# Antibody Fv design against a Nocardia DUF5753 domain-containing protein

Target sequence: MATNAVDVREYPLLGGQTAYAVTRGTHTILVTPPSRISSPTHWEIWRLRSSCTLARARTAAEGIEHAHAILTR

Starting Fv, with heavy and light residues prefixed H: and L: and numbered sequentially along each chain (target residues have no prefix): VH: EVQLVQSGAEVKKPGESLKISCKGSGYIFRIFYIGWVRQMPGKGLEWMGIIDPNKSITRYSPSFQGQVTISADKSISTAYLQWSSLKASDTAMYYCARIGRWQGAMDFWGQGTLVTVSS VL: DIQMTQSPSSLSASVGDRVTITCRASQSVSNYLNWYQQKPGKAPKLLIYAASSLYSGVPSRFSGSGSGTDFTLTISSLQPEDFATYYCQQDYNLPFTFGQGTKVEVK

In silico complex, binder last:
Amino acid sequence: MATNAVDVREYPLLGGQTAYAVTRGTHTILVTPPSRISSPTHWEIWRLRSSCTLARARTAAEGIEHAHAILTR
Amino acid sequence: EVQLVQSGAEVKKPGESLKISCKGSGYIFRIFYIGWVRQMPGKGLEWMGIIDPNKSITRYSPSFQGQVTISADKSISTAYLQWSSLKASDTAMYYCARIGRWQGAMDFWGQGTLVTVSS
Amino acid sequence: DIQMTQSPSSLSASVGDRVTITCRASQSVSNYLNWYQQKPGKAPKLLIYAASSLYSGVPSRFSGSGSGTDFTLTISSLQPEDFATYYCQQDYNLPFTFGQGTKVEVK
Repeated sequence: MATNAVDVREYPLLGGQTAYAVTRGTHTILVTPPSRISSPTHWEIWRLRSSCTLARARTAAEGIEHAHAILTR
Repeated sequence: EVQLVQSGAEVKKPGESLKISCKGSGYIFRIFYIGWVRQMPGKGLEWMGIIDPNKSITRYSPSFQGQVTISADKSISTAYLQWSSLKASDTAMYYCARIGRWQGAMDFWGQGTLVTVSS
Repeated sequence: DIQMTQSPSSLSASVGDRVTITCRASQSVSNYLNWYQQKPGKAPKLLIYAASSLYSGVPSRFSGSGSGTDFTLTISSLQPEDFATYYCQQDYNLPFTFGQGTKVEVK
């Protein structure tokens, strides 16, 4: 059992969009698509239990890369 | 399983305050919006407003701006609808519903909270 | 604000009938139009989102069509459990708004 492995879980959403949960050990970072109220132009990268945006991205892949980089520092 | 469970029915007098709740479970609460919908007796559905429970950002329908307060406590996966001074015209069924950040359909609804305001 | 007007306000139908309900927006809402079913004493249920996408678990006799300002909900062969009130709702712009509802009653 490798607690240092990075796991990416998909959360399908209405309208063909997907959110991602990127986890290493007990740390989870959410990668969420642009939203109508909060972030209409970019993906957001944020810790599961924090309201602070850690990073922004133009694509899902870029967002997952940011999450991975944060978790492996 | 996704559920939204609302607080129980309320019987109030005009001028009293009230805060009703909507607790979400079975999903990641903070990645969805919560909306509130009023249905007066025998009438249709009225959209009241929406909250991003992660950032505590709200938007109200103009008819409800200044009349109610929508809030959330994401640490207990709960949204609230609150009146500082109830009127008889506030008598209605109140629903909460989950709203996607990206697709604004209300895919899961609470069971409703009946609020009765009479002298 | 975008006003949603449903037609008709009520209708009477028999099991097996094809039922058509229309919804008109006061300005274009593209395909950002949802349909809900509500039975007495119960919360609404989502049927159709994005004008024509069938929500999970909804019977295929329900379909939605339209874009822009004119939308239609169709029930191809009415079943006993389909007697209910139906609402359209736009999610194109805040505030979101509902149509006034269409009650489908037994003939």

All structures here are computer models, and all binding effects are predicted from them rather than measured.

## 1. H:R101P

H:R101P, in CDR-H3, leaves predicted binding essentially unchanged. The arginine rests against S35 and forms a main-chain hydrogen bond with R36. Proline keeps both and adds backbone hydrogen bonds to S35 and I37, while L:Y92 and L:F96 gain contacts with the same loop. At this stage the position seems to work mainly through its backbone. The starting design stays in place.

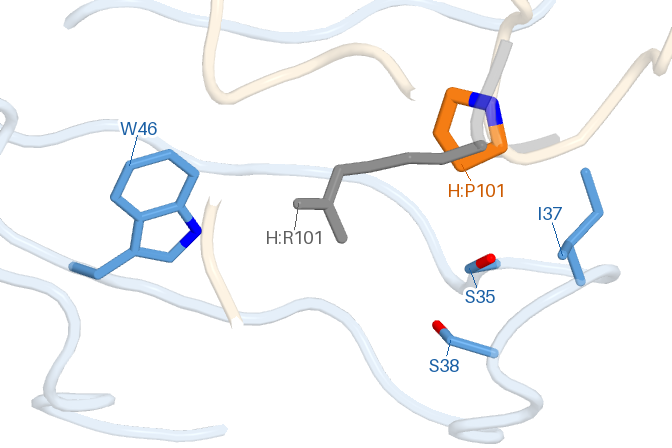
H:R101P near S35, I37, S38 and W46, with the old side chain gray, the new one orange and target residues blue. Here and below, any dashes link polar atoms that lie close in one sampled model; a bond that most other predictions lack is treated as absent in the text.

## 2. L:D91E

Predicted affinity decreases with L:D91E in CDR-L3. The aspartate holds R36 through a salt bridge and a backbone hydrogen bond. Glutamate carries the same charge one carbon farther out, which may spoil the fit, but the model is too uncertain to show its contacts. The aspartate stays.

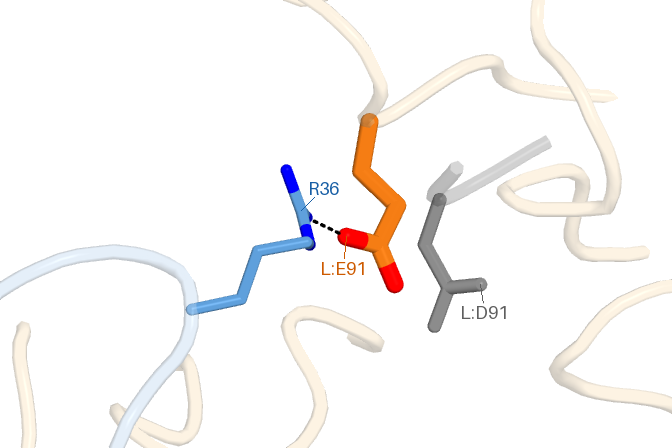
L:D91E with target R36.

## 3. H:N54H

H:N54H, in CDR-H2, is predicted to be beneficial. Both residues lie against W46 and S51, and the imidazole may offer the tryptophan a broader surface than the amide does. Elsewhere, H:Q103 reaches G15 and the L:Y92 backbone bonds to R36, so the gain may not be purely local. This variant becomes the best design so far.

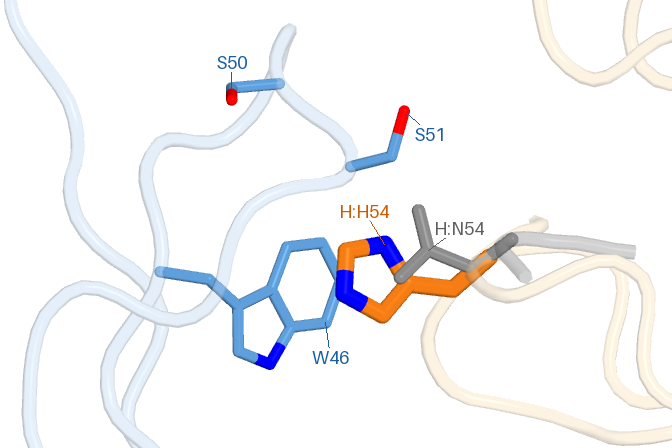
H:N54H beside W46, S50 and S51.

## 4. H:R30E

With H:R30E in CDR-H1, predicted binding is greatly improved. The arginine lies against W46 and R49 and hydrogen bonds to the backbone of R47, L48 and S50. Glutamate keeps W46 and bonds only to the R49 backbone, while H:H54 gains hydrogen bonds to E44 and the S50 backbone.

This stretch of the target carries R47 and R49, so replacing a positive charge with a negative one plausibly turns repulsion into attraction, although this model shows no salt bridge from H:E30. The edit is carried forward.

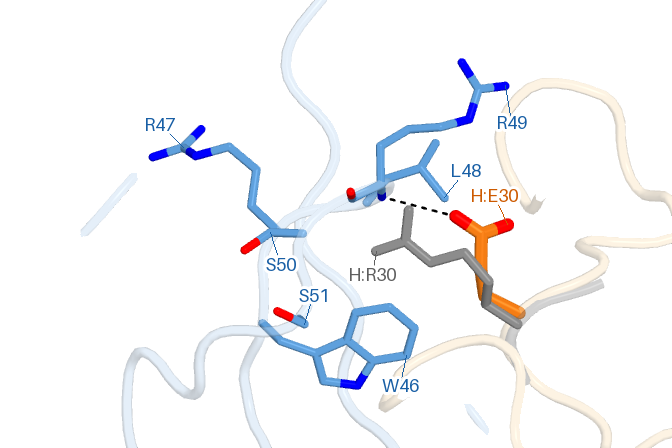
H:R30E beside the target segment from W46 to S51.

## 5. H:G100D

H:G100D, in CDR-H3, is predicted to be deleterious. Glycine only grazes I37, whereas aspartate contacts L13 and hydrogen bonds to the L14 backbone; H:Y33 loses its contact with S38. Placing a carboxylate among leucines may cost more than the new bond returns, or the loop may need glycine's flexibility. Glycine is retained.

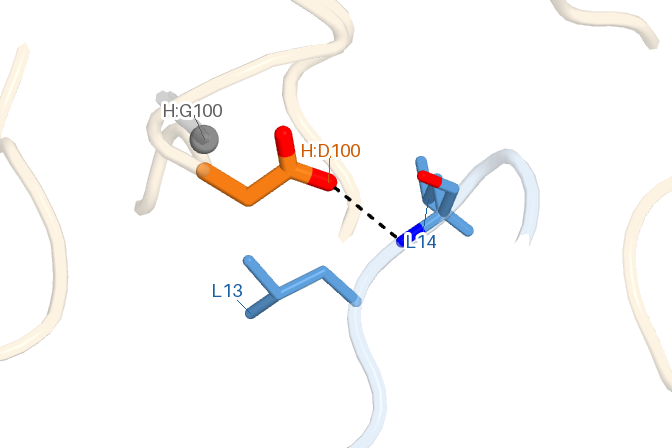
H:G100D next to L13 and L14.

## 6. H:Q103E

Predicted binding is reduced by H:Q103E, also in CDR-H3. Glutamine sits against L14, and the similarly shaped glutamate touches both L14 and G15, while H:Y33 again loses S38. The charge finds no partner here, but the contacts do not clearly explain the loss. The edit is dropped.

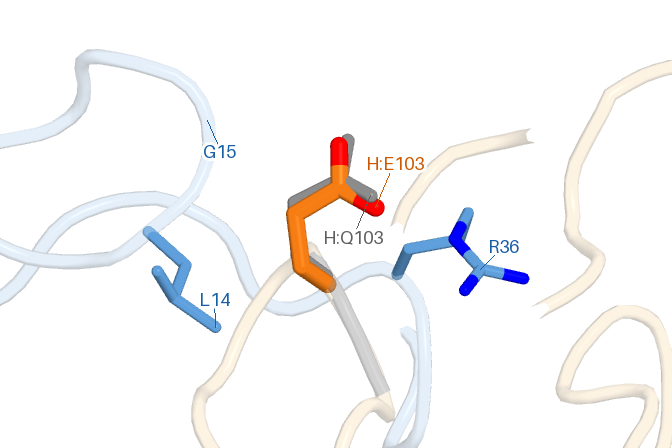
H:Q103E with L14, G15 and R36.

## 7. H:Y33L

H:Y33L, in CDR-H1, is predicted to be neutral. Leucine preserves the tyrosine's packing against I37 and S38 but cannot hydrogen bond to S35. H:D52 and H:R101 gain hydrogen bonds nearby, and a few packing contacts disappear elsewhere. The hydroxyl appears dispensable, but with no advantage to leucine, tyrosine stays.

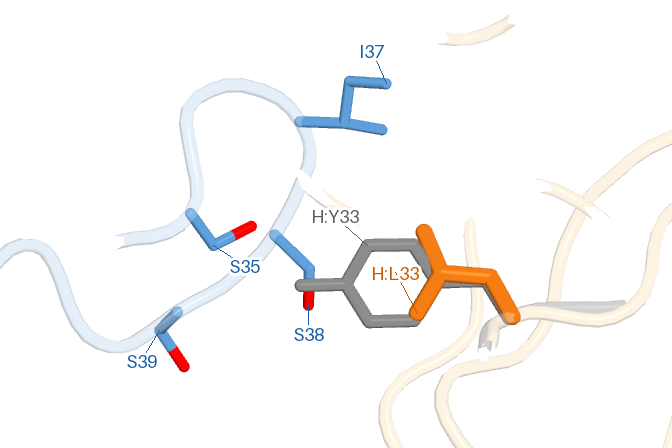
H:Y33L facing S35, I37, S38 and S39.

## 8. H:G104L

Predicted affinity increases with H:G104L in CDR-H3. Glycine makes only marginal contact with R36 and I37, while leucine packs against R36. An arginine has a long aliphatic stem, and covering it probably complements the salt bridge from L:D91. H:E30 also shifts, contacting L30 and L48 and hydrogen bonding to W46, and H:H54 loses its bond to E44. The best design so far now includes H:L104.

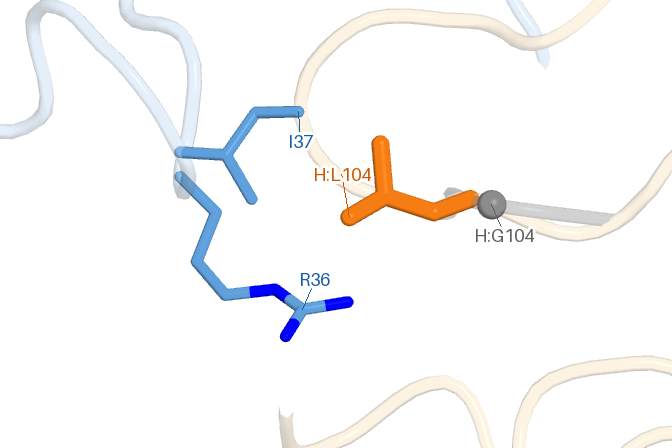
H:G104L next to R36 and I37.

## 9. H:R101K

H:R101K reduces predicted binding. In the best design so far, this arginine does much more than it did initially: it contacts L13, T32, P33 and S35, hydrogen bonds to the P33 backbone and forms a salt bridge with E44. Lysine keeps only the S35 contact and the main-chain bond to R36. Proline was tolerated before those extra contacts were present; now that they are, positive charge alone seems unable to preserve them. Arginine is kept.

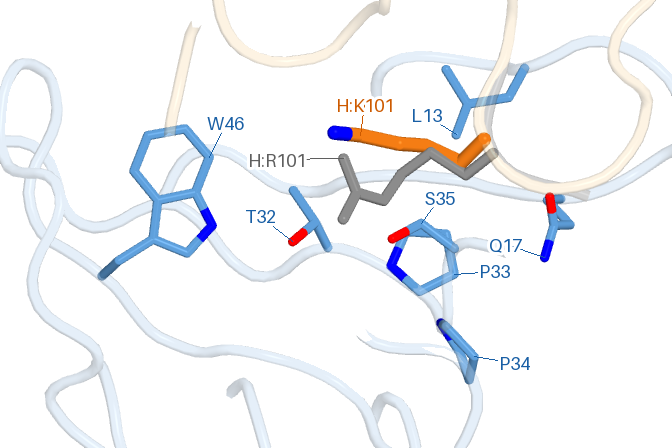
H:R101K among L13, Q17, T32, P33, P34, S35 and W46.

## 10. H:Q103D

Predicted binding is about the same with H:Q103D. Aspartate keeps the glutamine's contact with L14 but not with G15, and H:Y33 loses a hydrogen bond to S38. Negative charge alone therefore cannot account for the glutamate result; side-chain length or the intervening H:G104L edit may matter. Glutamine remains.

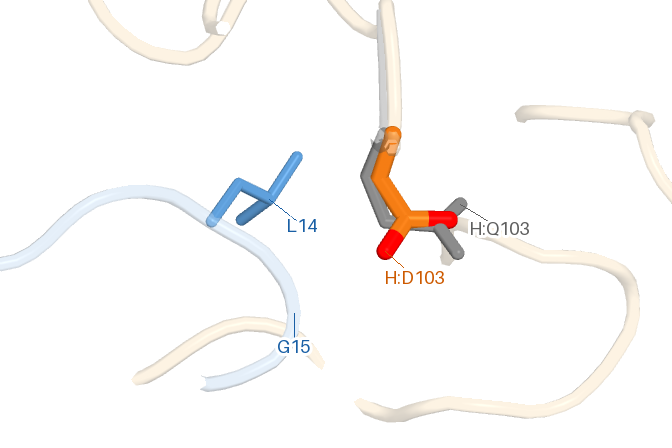
H:Q103D beside L14 and G15.

## 11. L:D91Y

L:D91Y lowers predicted affinity. Tyrosine retains the backbone hydrogen bond to R36 but gives up the salt bridge, and several CDR-H1 contacts rearrange. Together with the glutamate variant, this suggests that R36 is best met by a carboxylate on a short side chain. The edit is not adopted.

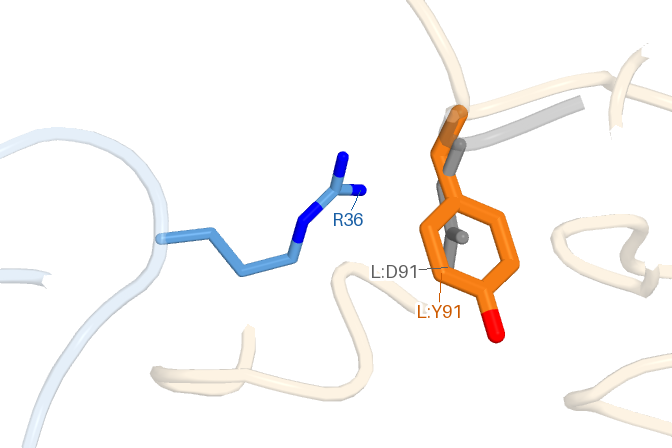
L:D91Y with target R36.

## 12. H:D52H

H:D52H, in CDR-H2, has a neutral predicted effect. Aspartate only brushes S38, and histidine brushes S38 and W46. New contacts from H:Y33, H:R101 and H:L104 bring no net benefit. The position appears peripheral in this design, and aspartate is left in place.

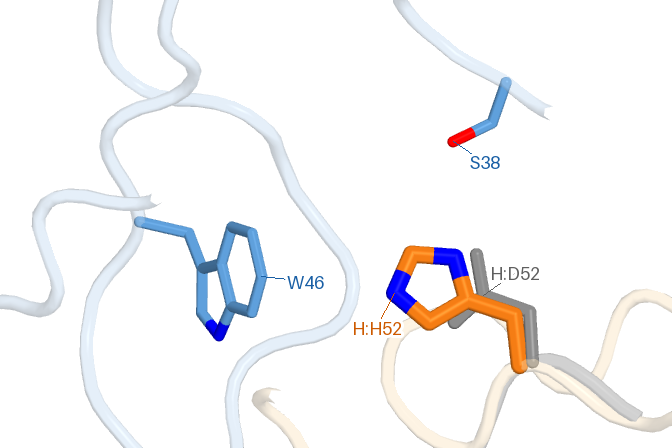
H:D52H near S38 and W46.

## 13. H:R101H

H:R101H leaves predicted affinity about where it was. Histidine loses T32 and the E44 salt bridge but, unlike lysine, keeps the packing against L13 and P33 and the bond to the P33 backbone. Those contacts thus seem to matter more than the charge, and a flat, hydrogen-bonding group may be what supplies them. The best design so far keeps arginine.

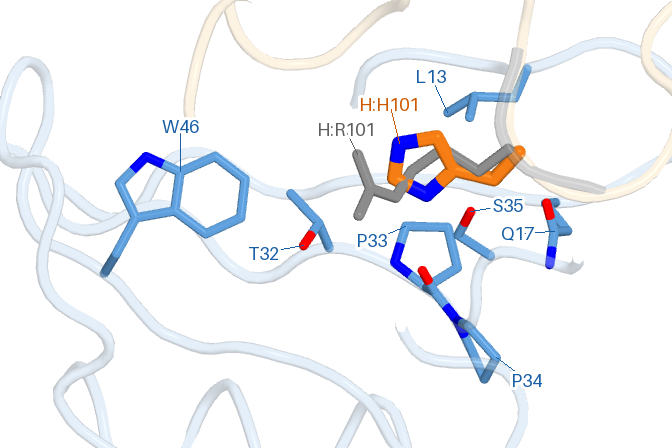
H:R101H among L13, Q17, T32, P33, P34, S35 and W46.

## 14. H:I50T

The CDR-H2 edit H:I50T is predicted to be deleterious. Isoleucine makes only light contact with I37, and threonine has no consistent target contact. H:E30 gains a salt bridge with R49 but loses its bond to W46, and L:L46 loses L14. So small a direct contact hardly explains the result; the isoleucine may instead support the surrounding binder loops. It is retained.

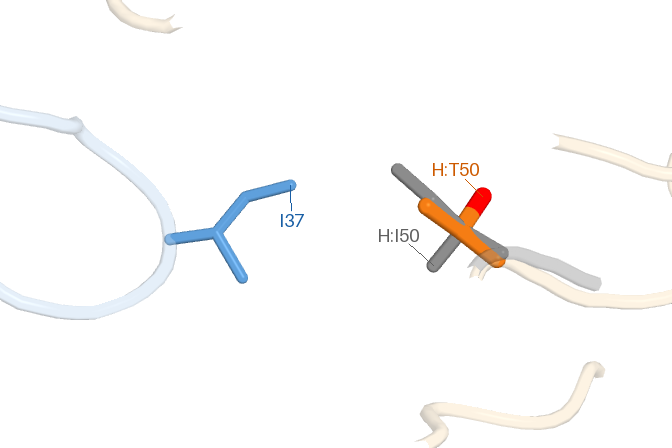
H:I50T near target I37.

## 15. H:G100Y

Predicted binding is sharply reduced by H:G100Y. Glycine here just grazes L13, while tyrosine packs against L13 and L14. That looks like a good hydrophobic match, but H:I31 loses L13 and H:E30 trades its L30 contact and W46 hydrogen bond for other interactions. Since both aspartate and tyrosine add contacts yet fare worse, the site probably lacks room for a side chain or needs a backbone shape that favors glycine. Glycine stays.

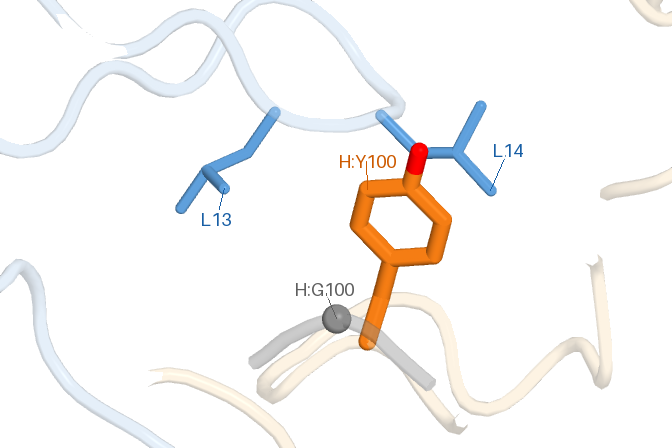
H:G100Y next to L13 and L14.

## 16. L:Y32E

With L:Y32E in CDR-L1, predicted affinity decreases. The tyrosine lies against R36, and glutamate replaces that packing with a salt bridge. H:I31 also loses Y11 and L13, and H:R101 loses E44. Because L:D91 already pairs with R36, a second acid may be worth less than an aromatic ring covering the arginine. The edit is discarded.

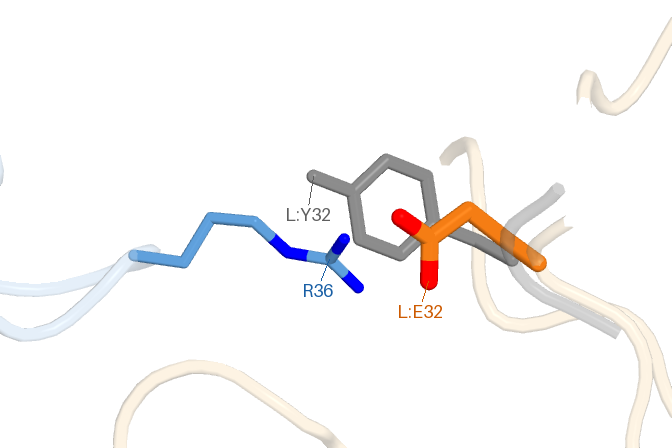
L:Y32E with target R36.

## 17. H:W102G

H:W102G, in CDR-H3, reduces predicted binding. Tryptophan spans Q17, P34, S35, R36 and P40, and its backbone hydrogen bonds to Q17 and R36. Glycine keeps only the bond to Q17, and neighboring H:R101 loses L13 and its bond to P33. The indole likely both buries surface and steadies the loop, and it is kept.

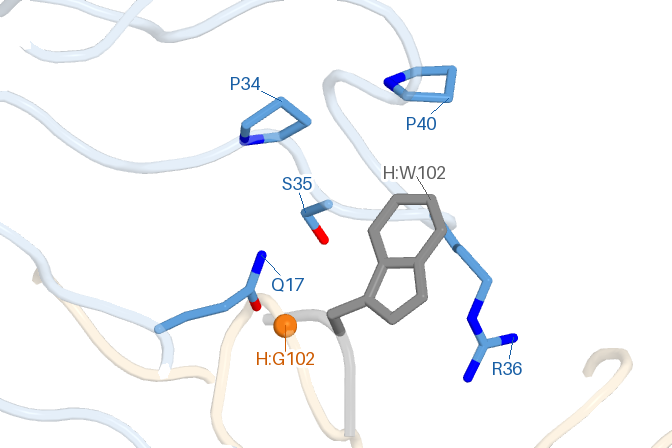
H:W102G among Q17, P34, S35, R36 and P40.

## Final design

The best design overall is variant 8, which combines H:N54H, H:R30E and H:G104L. Its predicted binding is greatly improved over the start, and its interface is modelled with confidence.

Final sequences: VH: EVQLVQSGAEVKKPGESLKISCKGSGYIFEIFYIGWVRQMPGKGLEWMGIIDPHKSITRYSPSFQGQVTISADKSISTAYLQWSSLKASDTAMYYCARIGRWQLAMDFWGQGTLVTVSS VL: DIQMTQSPSSLSASVGDRVTITCRASQSVSNYLNWYQQKPGKAPKLLIYAASSLYSGVPSRFSGSGSGTDFTLTISSLQPEDFATYYCQQDYNLPFTFGQGTKVEVK

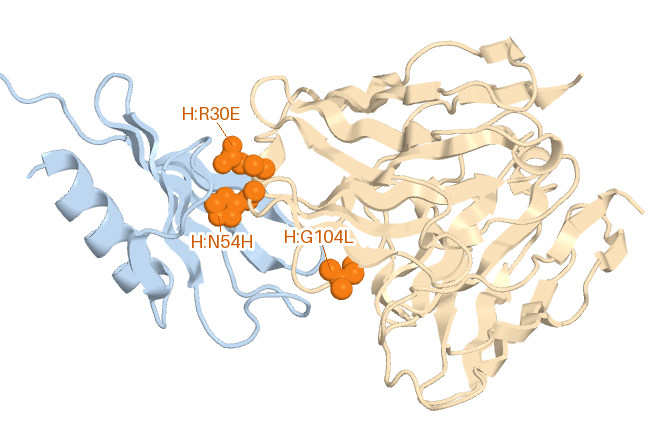
The whole final complex, with the target pale blue, the binder pale orange and the side chains that differ from the start as orange spheres.

## What this target wants from a binder

The predictions favor surrounding R36 with one short acid, L:D91, and with aromatic or aliphatic side chains at L:Y32, H:W102 and H:L104. Along the segment from W46 to S51, they favor glutamate over arginine at H:30, the largest predicted gain, and histidine at H:54.

H:101 does well with arginine or histidine reaching L13 and P33, and tyrosine or leucine at H:33 can cover I37. The hydrophobic patch of Y11, L13, L14 and L30 is met by H:I28, H:I31, H:F32, L:L46, L:Y49 and L:Y55, none of which was varied.

The predictions argue against replacing H:G100, shrinking H:I50 or H:W102, placing lysine at H:101 or glutamate at H:103, lengthening or neutralizing L:D91, and trading the L:Y32 ring for another acid. An added contact or salt bridge does not reliably raise predicted affinity, so the models favor edits that match local charge and shape while preserving the packing already there.